# Designing a minibinder for a winged helix-turn-helix regulator

A helical proline sits at the binding site on this winged helix-turn-helix transcriptional regulator from Actinomycetes, with leucine, tyrosine, methionine and charged side chains nearby. The binder is a helical protein of 64 residues.

Target sequence: MTSEELLAVLAAVGHAQRLRIIAELSGGRMYVSELARRLGVSRPLLYMHLERLEKAGLVAGNLELSEDGKALKYFELAPFDLHVNIDTILAAVRADEAADDAAPSERAGGEAPADRQGPEDVKGKRT

Starting binder: SRRLEEVYDIAESAMDRGASNDEALETMFQAFEKKKKQGYMPDDEELREFYLDAREEYEKMKNQ

Structure prediction before any mutation:
Amino acid sequence: MTSEELLAVLAAVGHAQRLRIIAELSGGRMYVSELARRLGVSRPLLYMHLERLEKAGLVAGNLELSEDGKALKYFELAPFDLHVNIDTILAAVRADEAADDAAPSERAGGEAPADRQGPEDVKGKRT
Amino acid sequence: SRRLEEVYDIAESAMDRGASNDEALETMFQAFEKKKKQGYMPDDEELREFYLDAREEYEKMKNQ
Repeated sequence: MTSEELLAVLAAVGHAQRLRIIAELSGGRMYVSELARRLGVSRPLLYMHLERLEKAGLVAGNLELSEDGKALKYFELAPFDLHVNIDTILAAVRADEAADDAAPSERAGGEAPADRQGPEDVKGKRT
Repeated sequence: SRRLEEVYDIAESAMDRGASNDEALETMFQAFEKKKKQGYMPDDEELREFYLDAREEYEKMKNQ
């Protein structure tokens, strides 16, 4: 898991409303209209939250056609088990460095996390 | 979709700064309308219906 992937998952669960959405879906799949009603959240903001969760792989959306041919969308939990500790963080930073070594660009973005400690098994520099 | 990502980012940033859900919805609606006027939003039926639903939902929240 890269740092970008870890940050996306943490950002997805790092919002109180998105935790409530996950809790609601724990009881089974649900249409967006019912989710919005249960949570007291407008549908546009709910779609924003659901997209964040879906891009992080925490929920999955599906489209169904009504009898009239209108699209109805529902969501359900995707299986996930998230462990975040120092080993998770070090693994993410090391994955970034492996990608940078394969593409020898010194510019990895505006963020420059460095994790060089003790043994120099891994190049921790990204400038 | 990526077409809405910037609009979503603007709304979420407002919430991060302490905006209420109603204020974030207004910010999202205004950002969407700005993109539409600039021609950056696709002119497809689904996105237009999403915008009209957002406008209606915002008006309902203001009246509660």

All structures and binding outcomes here are computed from modelled interfaces, not measured. Each trial mutates the binder and is compared with the current lead, initially the starting design.

## Trial 1: E5Y/E12Y

In helix 1, E5 forms a salt bridge with target K55, and E12 with target R18 and R52. Would E5Y/E12Y be a stronger or a weaker candidate for binding?

Result: Weaker, by prediction, and no reliable pose emerges. Neutral tyrosines cannot replace salt bridges, a plausible cause, though the two mutations are not separated here.

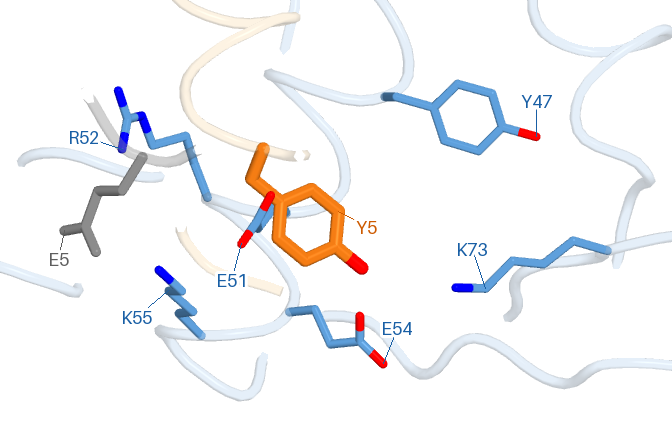
E5Y overlaid on the lead's pose near target E51, R52 and K55, with the old side chain gray, the new one orange and target residues blue. The close-ups each come from a single predicted structure, whose polar contacts are dashed; the description keeps to bonds found in a majority of the models.

## Trial 2: M15L

M15, in helix 1, only grazes target H15, M48 and H49. Would M15L tighten or loosen the grip?

Result: Tighten it, the model predicts, making this the current lead. Leucine grazes the same residues, so contacts do not explain the gain. Its less flexible side chain may be easier to hold in place.

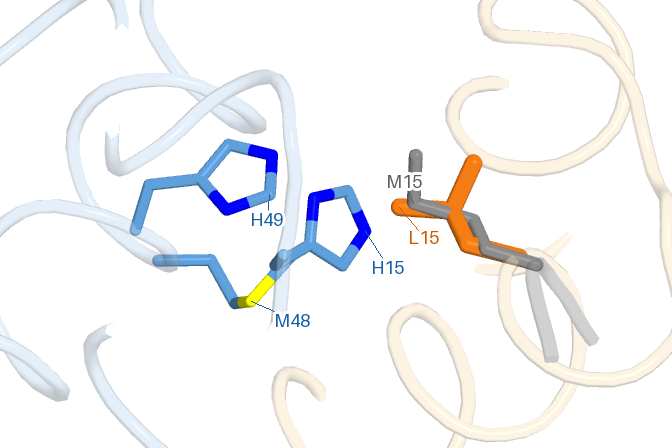
M15L beside target H15, M48 and H49.

## Trial 3: E5M

Binder E5 pairs with target K55 but also lies near the like-charged target E51. Would you expect E5M to destabilise the complex?

Result: No, predicted stability stays about the same, and the lead stands. Methionine packs against target E51. Losing an attraction and a repulsion together may roughly cancel out.

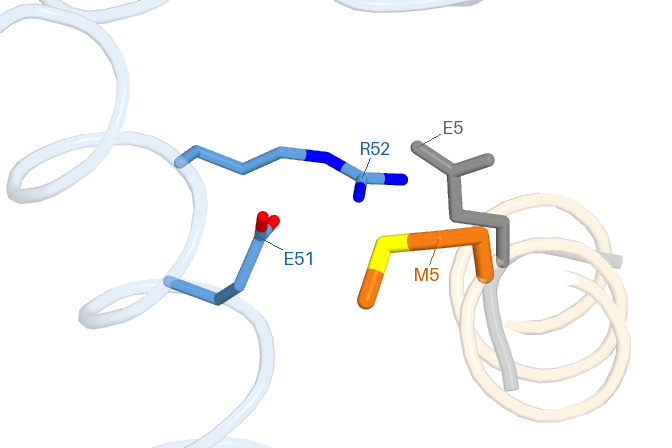
E5M near target E51 and R52, with the old binder overlaid on the new pose.

## Trial 4: R55K

R55, in helix 3, has no lasting contact with the target. How does R55K alter the interaction?

Result: The predicted interaction is essentially unaltered, so the mutation is not kept. Lysine preserves the charge and also stays clear of the target. Elsewhere, binder D16 gains a hydrogen bond to target H15, without evident benefit.

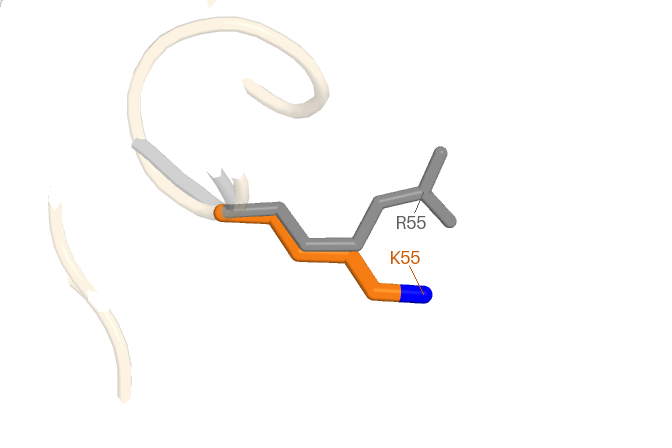
R55K, with no target residue close enough to draw.

## Trial 5: E12Y

Binder E12 bridges to target R18 and R52 and packs against target M48 and R52. Does E12Y alone make the association less stable?

Result: Yes, far less stable in the prediction, with no dependable pose. A small acid seems well matched to the two arginines, whereas tyrosine adds bulk and removes the charge. This mutation could also account for the outcome of trial 1.

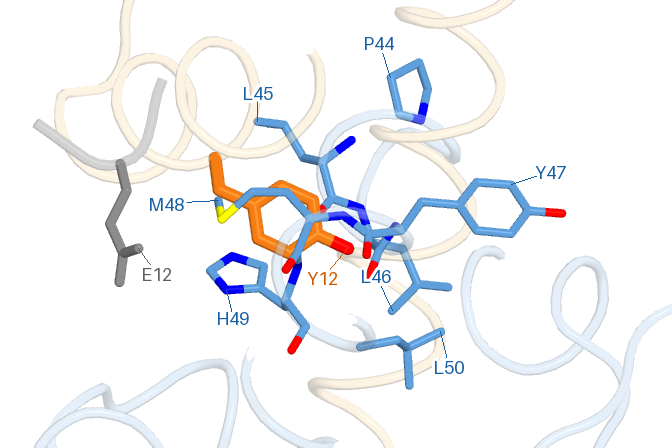
E12Y overlaid on the lead's pose near target L45, M48 and H49.

## Trial 6: L15F/R17N

In helix 1, L15 brushes target H15, M48 and H49, while R17 makes no steady contact. What happens to binding with L15F/R17N?

Result: Predicted binding gets much weaker, and the pose is uncertain. Phenylalanine may crowd the interface, or asparagine may unsettle the binder's helix.

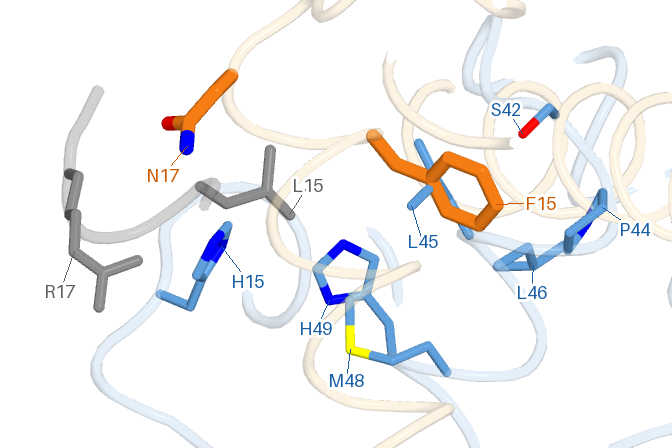
L15F/R17N overlaid on the lead's pose near target H15, M48 and H49.

## Trial 7: D53E

D53, in helix 3, forms a salt bridge with target R43. Is D53E a stronger or a weaker candidate?

Result: Weaker, the prediction suggests. Glutamate keeps the bridge and adds packing on R43, and binder N21 gains a hydrogen bond to the backbone of target G40. However, binder E57 loses its packing on target S42. The longer side chain may shift the fit unfavorably.

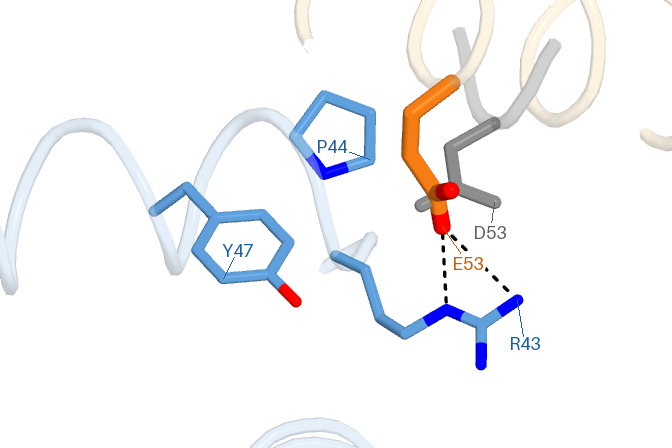
D53E beside target R43, P44 and Y47.

## Trial 8: E5Q/D9A

Binder E5 pairs with target K55, and D9, a helical turn along, with target R52. Would E5Q/D9A tighten or loosen the grip?

Result: Loosen it, as modelled. Q5 hydrogen-bonds to target E51 and R52, while A9 hardly reaches R52. Since E5M removes a charge without apparent cost, the lost D9 bridge is the likelier cause, though it is not tested alone.

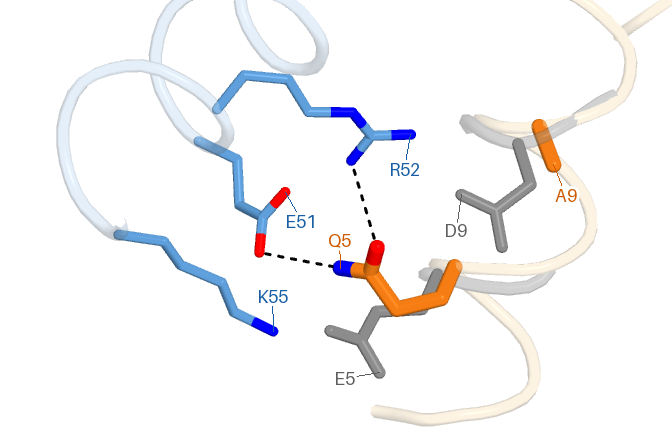
E5Q/D9A near target E51, R52 and K55.

## Trial 9: E5F/L25I

Binder E5 lies by target E51 and K55, and L25, in helix 2, rests on target P44. Would you expect E5F/L25I to destabilise the complex?

Result: Yes, severe destabilisation is predicted, with no trustworthy pose. Isoleucine branches nearer the backbone and may fit the proline poorly, but the bulky phenylalanine could equally be responsible.

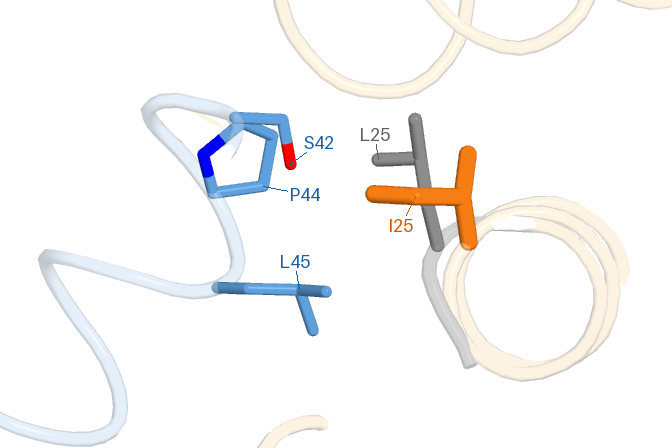
L25I near target S42, P44 and L45.

## Trial 10: L25K/F50Q

Binder L25 and F50, the latter in helix 3, both pack against target P44. How does L25K/F50Q alter the interaction?

Result: The predicted interaction is greatly diminished, and no clear pose forms. A proline ring offers a nonpolar surface, which two polar replacements probably cover badly.

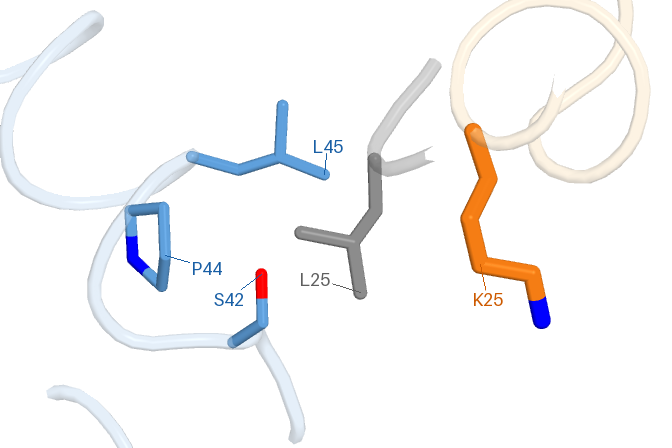
L25K overlaid on the lead's pose near target S42, P44 and L45.

## Trial 11: N21D/E57M

N21, in helix 2, packs on target L45, and E57, in helix 3, on target S42 and P44. Does N21D/E57M make the association less stable?

Result: Yes, computed stability falls. D21 still touches L45, but M57 keeps only the S42 contact. Reduced coverage of the proline may matter, although neither mutation is isolated.

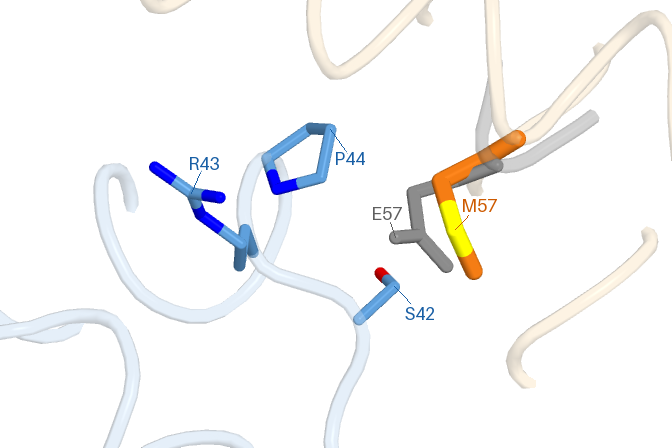
E57M beside target S42, R43 and P44.

## Trial 12: E5M/F50K

Binder E5 sits between attraction to target K55 and repulsion from target E51, while F50 packs on target P44. What happens to binding with E5M/F50K?

Result: Predicted binding improves, and both mutations enter the current lead. M5 packs on target E51, and K50 lightly touches target Y47. Binder E57 loses its contact with target S42, and binder E46 comes near the like-charged E51. E5M alone is neutral, which points to F50K or the combination, but these contacts offer no clear reason.

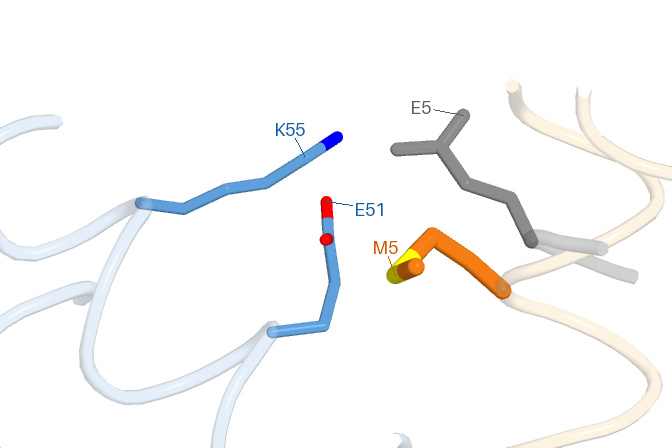
E5M beside target E51 and K55.

## Trial 13: L25D/E46S

Binder L25 covers target P44, and E46, in helix 3, lies near the acidic target E51. Is L25D/E46S a stronger or a weaker candidate?

Result: Far weaker, by prediction, without a credible pose. Serine should relieve the repulsion, so the likelier problem is a short, charged aspartate facing the proline.

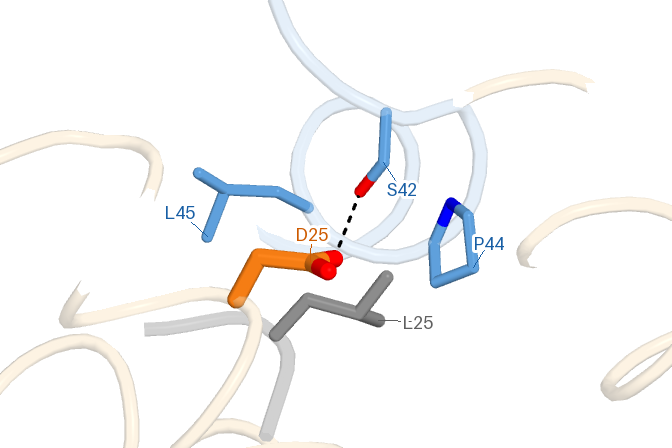
L25D near target S42, P44 and L45.

## Trial 14: N21D/A24L

In helix 2, N21 packs on target V41 and L45, and A24 also touches L45. Would N21D/A24L tighten or loosen the grip?

Result: Tighten it, according to the model, and the pair joins the current lead. Both new residues pack on L45, though the V41 contact goes. Binder L15 now packs on target H15 and binder E57 regains target S42. Binder E46 is no longer close to target E51, and binder E12 loses its packing on target M48. Leucine may cover L45 more fully than alanine, but neither mutation can take sole credit.

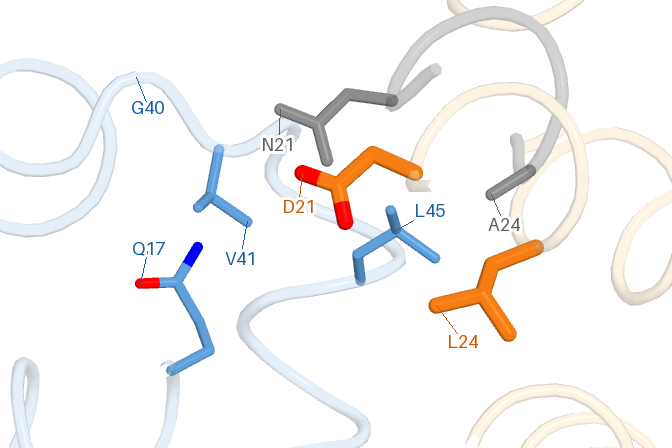
N21D/A24L near target Q17, G40, V41 and L45.

## Trial 15: L25N/A54M

Binder L25 and A54, the latter in helix 3, both contact target P44. Would you expect L25N/A54M to destabilise the complex?

Result: Yes, the predicted loss is large, and the pose is unresolved. Asparagine may be too polar for the proline, and methionine too large for the space alanine fills.

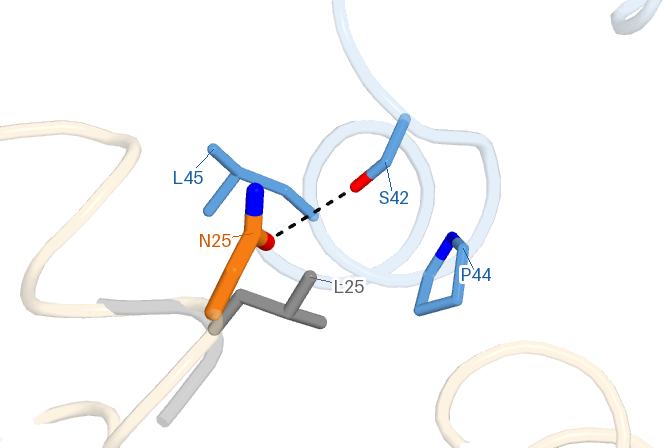
L25N near target S42, P44 and L45.

## Trial 16: Y8N/E57A

Y8, in helix 1, packs across target Y47, M48 and E51, while binder E57 touches target S42 and P44. How does Y8N/E57A alter the interaction?

Result: The predicted interaction is sharply diminished. N8 retains only M48, A57 retains only P44, and binder M5 loses its packing on target E51. Both shorter side chains cover less surface, which probably explains the decline.

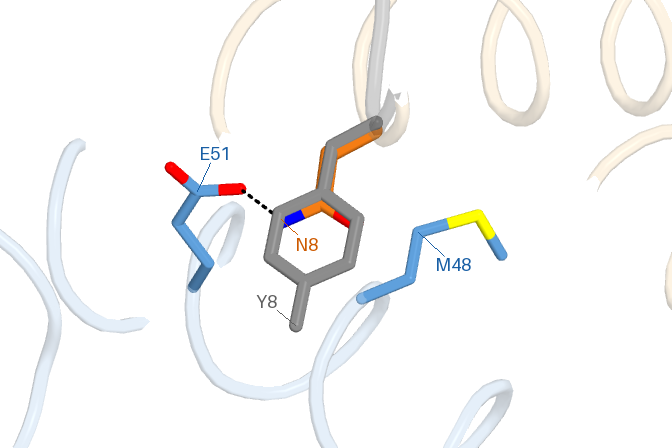
Y8N near target M48 and E51, with the old binder overlaid on the new pose.

## What this target wants

The best design is the lead from trial 14, carrying E5M/M15L/N21D/A24L/F50K. It is predicted to bind far better than the start, and its interface is modelled with confidence.

Final binder: SRRLMEVYDIAESALDRGASDDELLETMFQAFEKKKKQGYMPDDEELREKYLDAREEYEKMKNQ

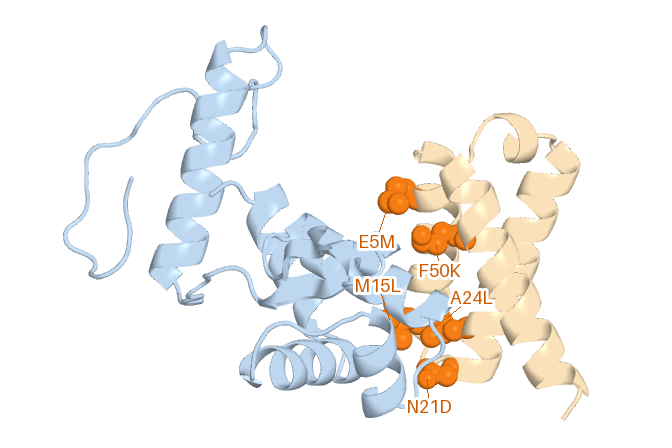
The final complex, with the target pale blue, the binder pale orange and side chains that differ from the start as orange spheres.

The predictions favor close, largely nonpolar packing around target P44, L45 and M48. Binder M28 touches all three, though it is never varied. L24 and D21 meet L45, while L25, the small A54 and E57 surround P44. Every variant replacing L25 fares far worse, although each carries a second mutation.

Along helix 1, the predictions favor acids facing the target's arginines: E12 for R18 and R52, the best-supported requirement, and probably D9 for R52. Y8 supplies a broad ring across target Y47, M48 and E51, and leucine outperforms methionine at binder position 15, beside target H15. Binder position 5 can do without its acid and position 50 without its ring, with methionine and lysine favored together.

The changes to avoid, on these predictions, are tyrosine at binder position 12, lengthening D53 to glutamate and, less certainly, polar residues at 25, aromatics at 5 or 15, and shortening Y8 and E57 together.